Student: The target is a DUF3892 domain-containing protein from Pseudomonas, or possibly one domain of it: MANFCITHVKYSTDGKHIEWLGVREELEGAVGPMRLVQRAFVAALVRQELATFITRTWNPKTEKWRKGADVHVLEETYLTTDPNKTKRDNLGELPIIESELLAS

The starting design is a 92-residue minibinder: NIEKMREKLMKIADEFINEISKFNKKKGKFNAKKIRKLIKEMKELAKEVEESIEEKGGKGLEYAIVFELDIFIYIGEKYEKEIEEEEEEEEQ

Folding the sequences together gives this model.
Amino acid sequence: MANFCITHVKYSTDGKHIEWLGVREELEGAVGPMRLVQRAFVAALVRQELATFITRTWNPKTEKWRKGADVHVLEETYLTTDPNKTKRDNLGELPIIESELLAS
Amino acid sequence: NIEKMREKLMKIADEFINEISKFNKKKGKFNAKKIRKLIKEMKELAKEVEESIEEKGGKGLEYAIVFELDIFIYIGEKYEKEIEEEEEEEEQ
Repeated sequence: MANFCITHVKYSTDGKHIEWLGVREELEGAVGPMRLVQRAFVAALVRQELATFITRTWNPKTEKWRKGADVHVLEETYLTTDPNKTKRDNLGELPIIESELLAS
Repeated sequence: NIEKMREKLMKIADEFINEISKFNKKKGKFNAKKIRKLIKEMKELAKEVEESIEEKGGKGLEYAIVFELDIFIYIGEKYEKEIEEEEEEEEQ
């Protein structure tokens, strides 16, 4: 099964849901480069059990990507790190994807 | 145009996810030839999008289609390797 992590997010203009994710491949002892993917794409992979996603944040003191939490799908489309209590598009505090990467 | 290319992506993705899910869960029948064909189709679409970007310029959304295809291709090739390994084991 393919293993990924999410390190960045882009919220919708109204701030109510996740539109884009910065996704990286999980490698032995490292992570791959950031790729931009839509939330629905990630949700489909998680829902169908084709890939796993966790959150990660960079720790400059240890120079490592610290694991946050496992990513789950709610209501077939929303992402969350807390499947029991939290609803809709909550992956914790992740850095925002720079808008230039999504501009045309 | 970008909408037509995203429509192609979504159609291929639906078929791909369904076939890989059958293999991954070891339930129902899956078709290894179909998986290989879908990987080829995704590579062809990625090339088509990349050529469009070179001719007309690209935006984040065109690049997102390419990246989503790259991830699907990566997943597909990983499962294609697992299929080959199972076929080799059955030959013994």

What is the site like?

Tutor: It combines strands, helices and loops, with the target's nonpolar Phe4, Trp20, Phe41 and Leu50 alongside its polar Arg35, Gln38 and Gln48. The binder meets it with its first and third helices. All structures and binding effects here are computed by a model rather than measured.

Student: With the starting design as the baseline, does mutating the binder's tyrosine 79 to arginine affect binding?

Tutor: It seems to: predicted binding weakens. Tyr79, on the third helix, only grazes the target's Leu50, and with arginine the binder has no reliable placement. A charge may be unwelcome beside that leucine.

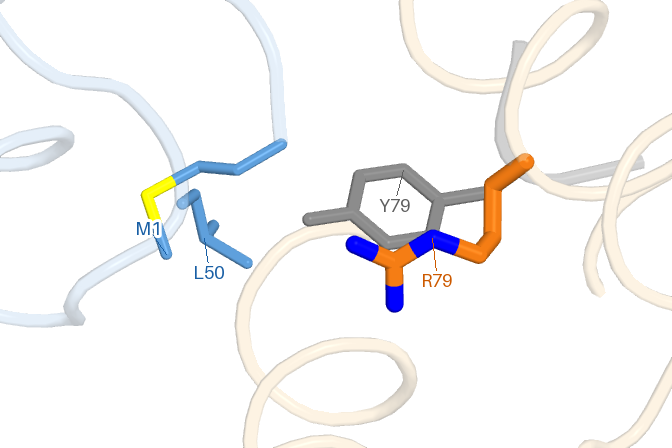
Binder tyrosine 79 (gray) to arginine (orange), overlaid on the baseline pose, with target Met1 and Leu50 in blue. Here and below, any dashes link polar atoms that lie close in one sampled model; the text goes by what most predictions agree on, which may be fewer bonds.

Student: Does asparagine 24 to phenylalanine make a tighter or looser binder than the baseline?

Tutor: Looser, by prediction. Asn24, on the first helix, has no consistent target contact, and the phenylalanine design's position is uncertain. The contacts don't explain this loss.

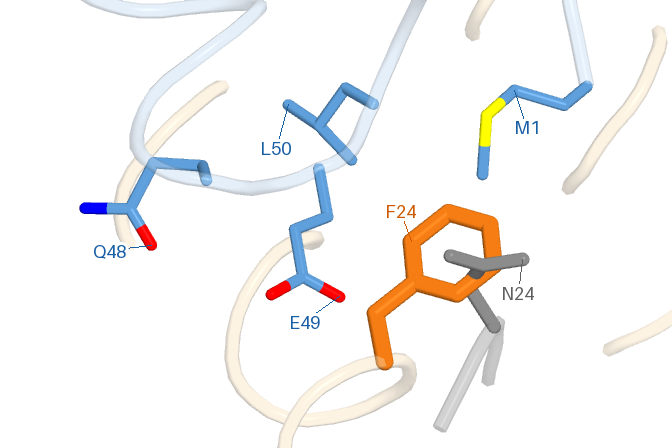
Binder asparagine 24 to phenylalanine, with target Met1, Gln48, Glu49 and Leu50.

Student: Does glutamate 82 to arginine disrupt association with the target?

Tutor: No, modelled association is about the same. Neither side chain at this third-helix position steadily engages the target, which may be why reversing the charge matters little. The baseline keeps glutamate.

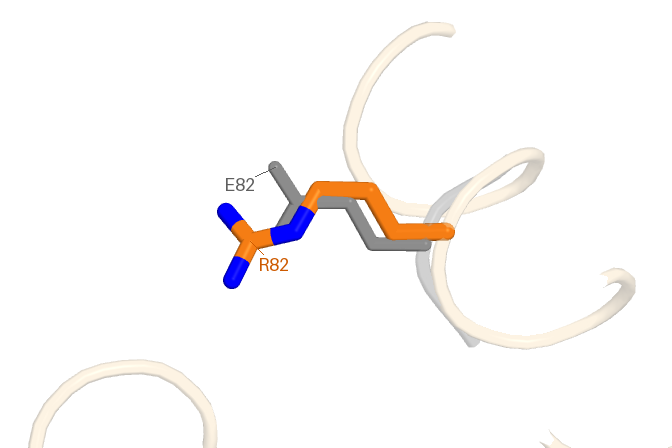
Binder glutamate 82 to arginine, with the baseline overlaid on the new pose and no target residue close enough to draw.

Student: After lysine 25 to tyrosine, does the design bind more or less avidly?

Tutor: Less avidly, the prediction suggests. The binder's Lys25 brushes the target's Gln48 from the first helix, while the tyrosine design finds no convincing fit. So faint a contact says little about why.

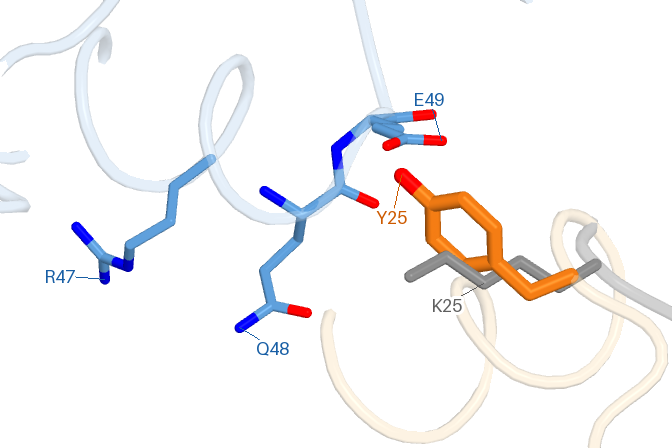
Binder lysine 25 to tyrosine, overlaid on the baseline pose, with target Arg47, Gln48 and Glu49.

Student: Does isoleucine 20 to tryptophan reduce the binder's hold?

Tutor: Yes, the predicted hold is reduced. The binder's Ile20, on the first helix, rests against the target's Leu50, a natural pairing of aliphatic side chains. Tryptophan leaves the docking uncertain, perhaps because its double ring is too bulky there.

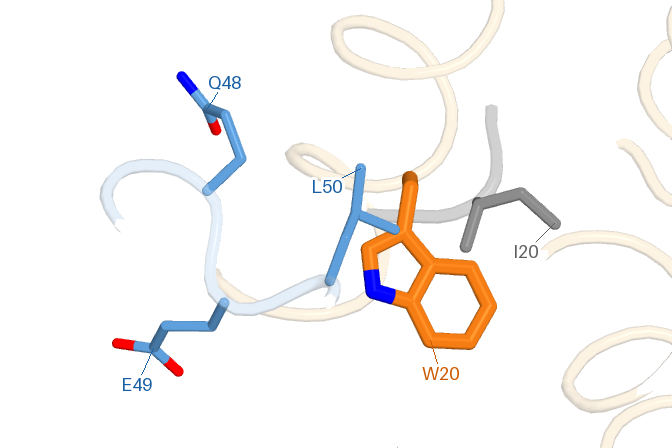
Binder isoleucine 20 to tryptophan, with target Gln48, Glu49 and Leu50.

Student: Tell me whether glutamate 68 to leucine affects binding.

Tutor: It appears to: computed binding weakens. From the third helix, Glu68 lies against the target's Val37 and Phe41 and hydrogen-bonds to the backbone of its Gln38. Leucine's side chain cannot make that bond, which may be why no dependable arrangement emerges.

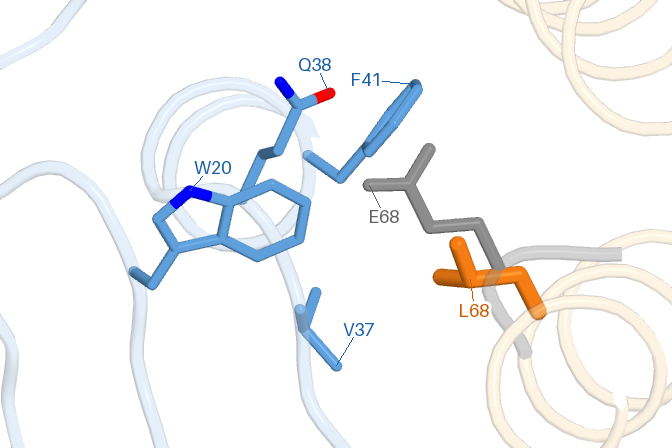
Binder glutamate 68 to leucine, with target Trp20, Val37, Gln38 and Phe41.

Student: Is the isoleucine 75 to glutamate design tighter or looser than the baseline?

Tutor: It is predicted to be looser. Ile75, on the third helix, lightly touches the target's Leu45, and the glutamate design cannot be placed with confidence. The surroundings are largely nonpolar, so burying a charge there is probably costly.

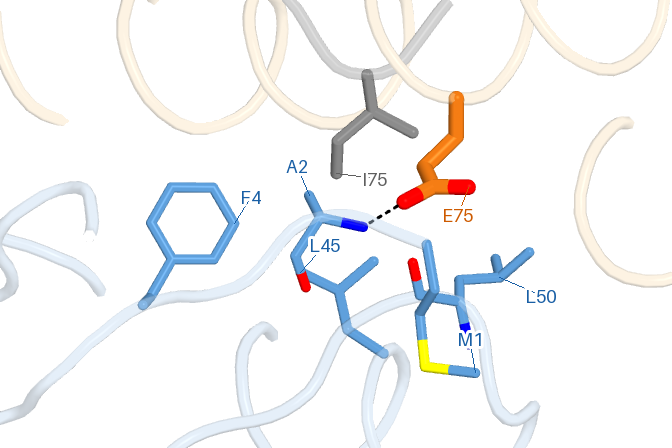
Binder isoleucine 75 to glutamate, with target residues including Phe4, Leu45 and Leu50.

Student: Does phenylalanine 72 to histidine disrupt association?

Tutor: Yes, modelled association is disrupted. Phe72, on the third helix, meets the target's Phe41, pairing two hydrophobic rings. Histidine is smaller and more polar, which may explain why the complex becomes ill-defined even though a ring remains.

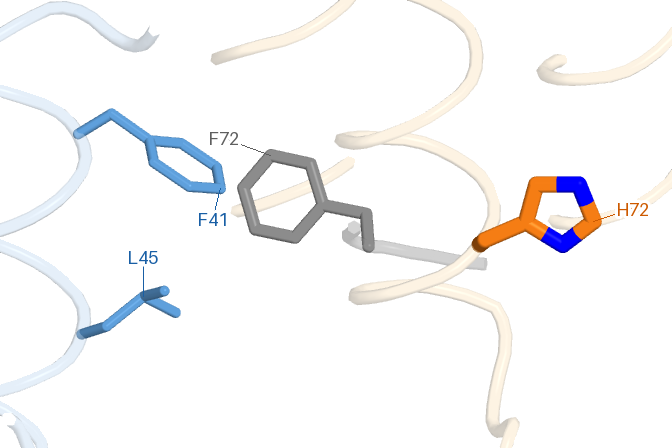
Binder phenylalanine 72 to histidine, overlaid on the baseline pose, with target Phe41 and Leu45.

Student: With isoleucine 75 to methionine, is binding more or less avid?

Tutor: Less avid, as computed. Isoleucine's light touch on the target's Leu45 gives way to an uncertain placement. Since methionine and glutamate both lose, charge cannot be the whole story; isoleucine's compact, branched shape may matter.

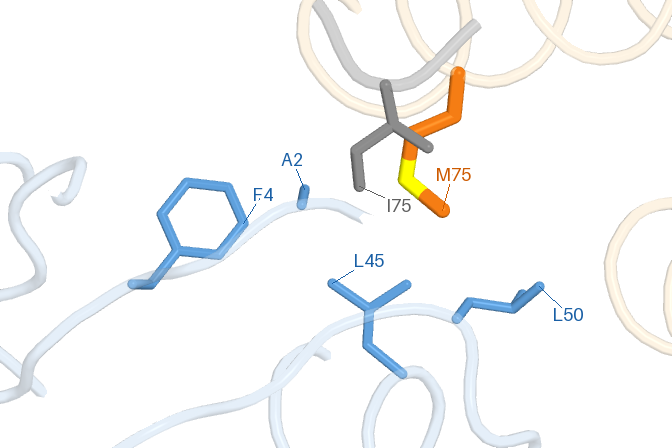
Binder isoleucine 75 to methionine, with target Ala2, Phe4, Leu45 and Leu50.

Student: Does glutamate 68 to alanine loosen the hold on the target?

Tutor: Yes, the hold is expected to loosen. Alanine offers no side-chain hydrogen bond to the target's Gln38 and little reach toward its Val37 and Phe41, and no clear binding mode results. Taken with leucine, this suggests the position benefits from glutamate's combination of length and polarity.

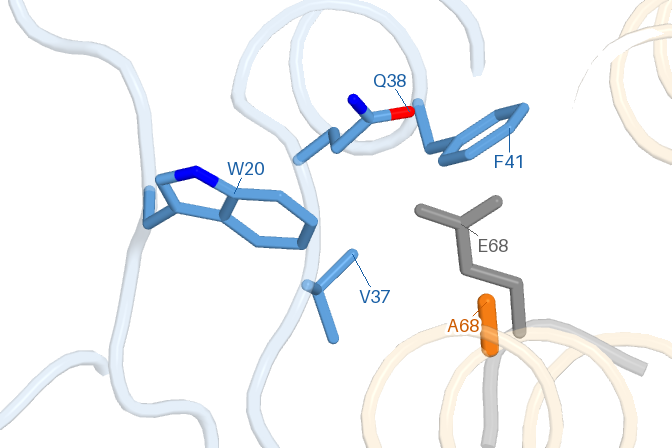
Binder glutamate 68 to alanine, with target Trp20, Val37, Gln38 and Phe41.

Student: Does lysine 25 to methionine make a difference to binding?

Tutor: It seems to: predicted binding weakens. Lysine only skims the target's Gln48, yet methionine, like tyrosine, leaves the docking unresolved. Both remove a positive charge, which might matter, but the contacts don't establish a cause.

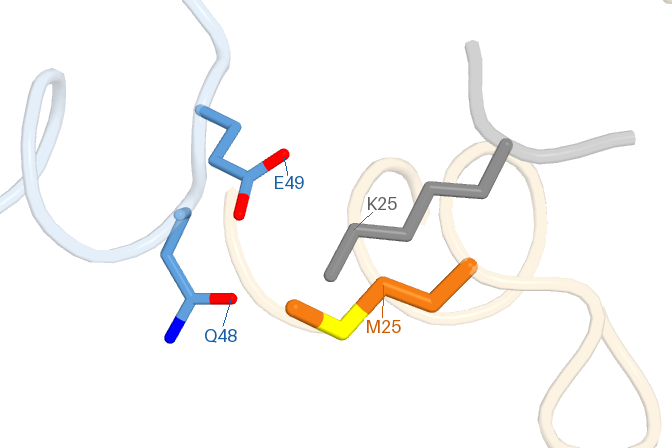
Binder lysine 25 to methionine, with target Gln48 and Glu49.

Student: Relative to the baseline, does alanine 64 to glutamine give a tighter or looser binder?

Tutor: Much tighter, by prediction. Both residues lie against the target's Trp20 from the third helix, though glutamine offers more surface and a polar tip. The contact changes come elsewhere: binder Asp70 now meets target Arg35, binder Ile71 reaches target Val23, and binder Tyr74 hydrogen-bonds to the backbone of target Glu26.

In exchange, binder Arg6 loses its hydrogen bond to target Gln38, and binder Leu61 and Glu68 part from target Trp20 and Val37, respectively. The longer side chain may settle the helix into a better position. This design becomes the baseline.

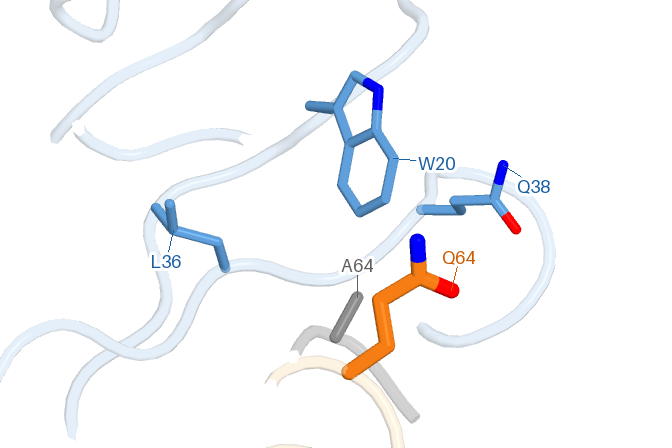
Binder alanine 64 to glutamine, with target Trp20, Leu36 and Gln38.

Student: On that baseline, does isoleucine 71 to leucine disrupt association?

Tutor: Yes, predicted association is severely disrupted. Ile71, on the third helix, nestles among the target's Phe4, Val23, Arg35 and Phe41, whereas leucine touches its Phe4 and Val37. Binder Asp70 loses a salt bridge to target Arg35, and binder Tyr74 lets go of target Glu26 and Leu27. Meanwhile the binder's Leu9, Met10 and Ala13 come against target Phe41. Simply moving the side chain's branch point appears to shift the whole interface.

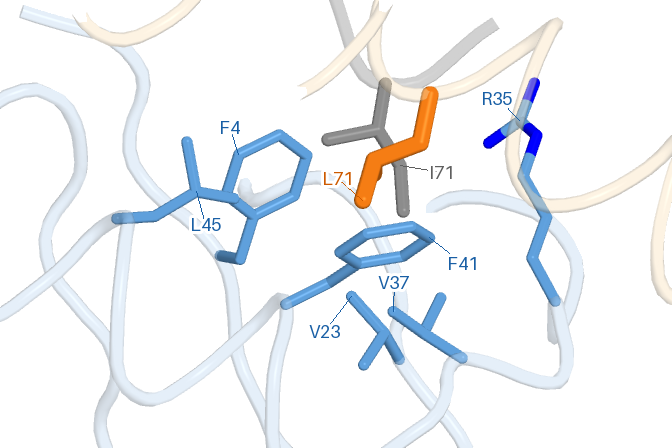
Binder isoleucine 71 to leucine, with target residues including Phe4, Val23, Arg35, Val37 and Phe41.

Student: After isoleucine 71 to glutamine, does it bind more or less avidly?

Tutor: Far less avidly, in the model. Isoleucine's fit among the target's Phe4, Val23 and Phe41 is replaced by no trustworthy arrangement. An amide probably suits those neighbours poorly, and the leucine result suggests that shape matters as well as hydrophobicity.

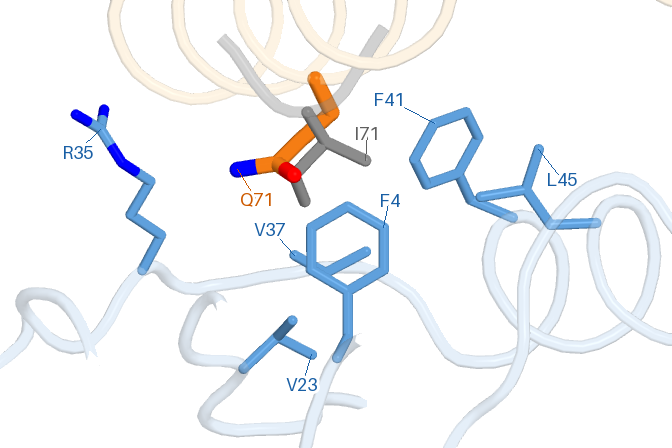
Binder isoleucine 71 to glutamine, with target residues including Phe4, Val23, Arg35 and Phe41.

Student: Does phenylalanine 72 to asparagine reduce the binder's hold?

Tutor: Yes, the computed hold is greatly reduced. Phenylalanine leans on the target's Phe41, while the asparagine design has no settled position. A short, polar side chain is unlikely to replace that broad nonpolar surface.

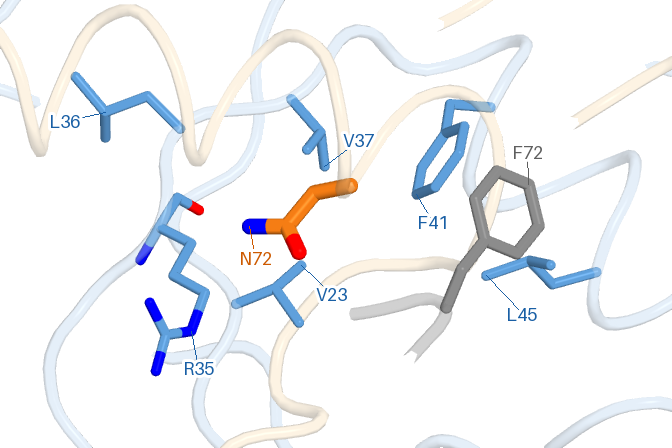
Binder phenylalanine 72 to asparagine, overlaid on the baseline pose, with target residues including Val37, Phe41 and Leu45.

Student: Tell me whether phenylalanine 72 to glutamate affects binding.

Tutor: It seems to: predicted binding weakens sharply. Again the ring that meets target Phe41 is gone, and the placement is unreliable. Histidine, asparagine and glutamate are all more polar than phenylalanine, so the position probably needs hydrophobic bulk.

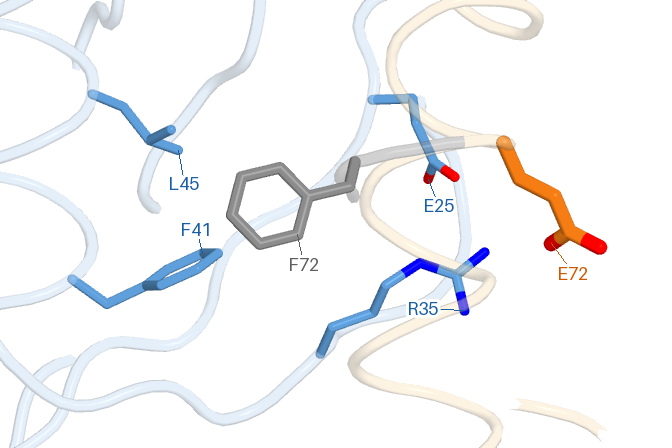
Binder phenylalanine 72 to glutamate, overlaid on the baseline pose, with target Glu25, Arg35, Phe41 and Leu45.

Student: Is the glutamate 68 to proline design a tighter or looser binder?

Tutor: Far looser, as modelled. In this baseline Glu68 lies against target Phe41, and so does proline. Binder Tyr63 gains target Leu36 and binder Phe72 gains target Leu45, while binder Ile71 loses target Val23. Those exchanges hardly explain so large a drop. Proline lacks both glutamate's long, polar side chain and the backbone hydrogen a helix uses, so it may also distort the third helix.

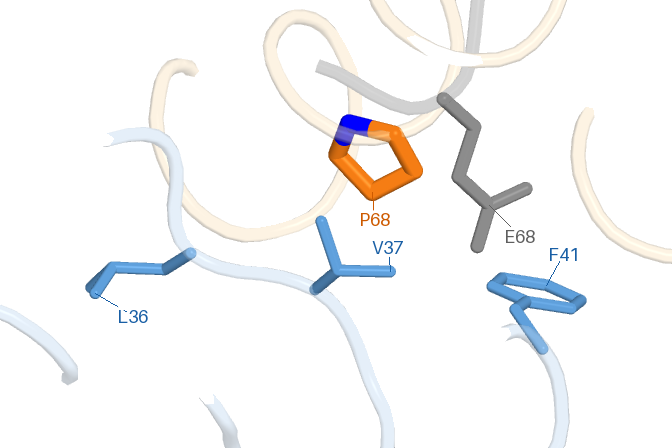
Binder glutamate 68 to proline, with target Leu36, Val37 and Phe41.

Student: Does tyrosine 74 to isoleucine disrupt association?

Tutor: No, association is predicted to improve. Tyr74, on the third helix, touches the target's Ala2, Phe4, Glu25 and Leu27 and hydrogen-bonds to its Glu26 backbone. Isoleucine keeps only Phe4 and Glu25 of those partners. Elsewhere, binder Phe16 gains target Leu50, binder Lys78 gains target Met1, and binder Ile75 trades target Ala2 for Ala51. The smaller side chain may let both helices sit more snugly, outweighing its own lost contacts. The mutation is carried forward.

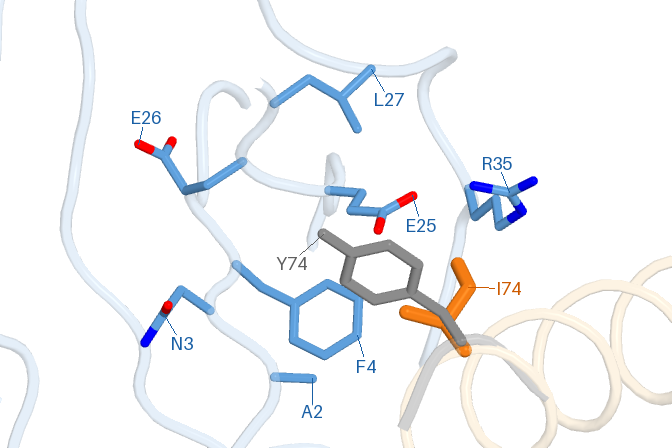
Binder tyrosine 74 to isoleucine, with target residues including Ala2, Phe4, Glu25, Glu26 and Leu27.

Student: Which design is best overall?

Tutor: The one combining alanine 64 to glutamine with tyrosine 74 to isoleucine. It is predicted to bind far better than the start, with a confidently modelled interface. Its sequence is: NIEKMREKLMKIADEFINEISKFNKKKGKFNAKKIRKLIKEMKELAKEVEESIEEKGGKGLEYQIVFELDIFIIIGEKYEKEIEEEEEEEEQ

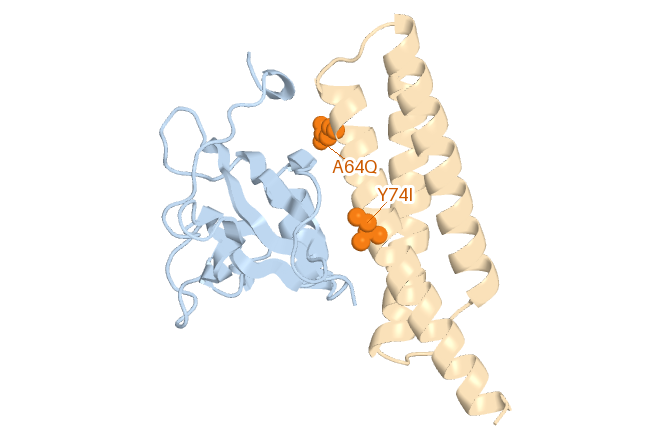
The final complex, with the target pale blue, the binder pale orange, and the binder's Gln64 and Ile74 side chains as orange spheres.

Student: So what does this target want from a binder?

Tutor: The predictions favor a closely fitted hydrophobic face on the third helix. Binder Ile71 sits among target Phe4, Val23 and Phe41, binder Phe72 meets target Phe41, and binder Ile75 covers target Phe4, Leu45, Leu50 and Ala51. Isoleucine is also preferred to tyrosine at binder position 74. From the first helix, Phe16, Ile17 and Ile20 gather around target Leu50.

Around that core they favor longer polar side chains: glutamine at binder position 64, which in the final design touches target Trp20 and hydrogen-bonds to target Gln38, and glutamate at 68, beside target Phe41. Binder Asp70 forms a salt bridge with target Arg35. Binder Asn24 and Tyr79, initially almost idle, end up hydrogen-bonded to the backbone of target Glu49, so faint contacts are no guarantee that a position is free to change.

In the binder, the predictions argue against polar replacements at 71, 72 and 75, bulky aromatics at 20 and 24, and giving up Lys25, Glu68 or Tyr79. Even leucine at 71 and methionine at 75 are disfavored, so this site appears to select for side-chain shape as well as hydrophobicity.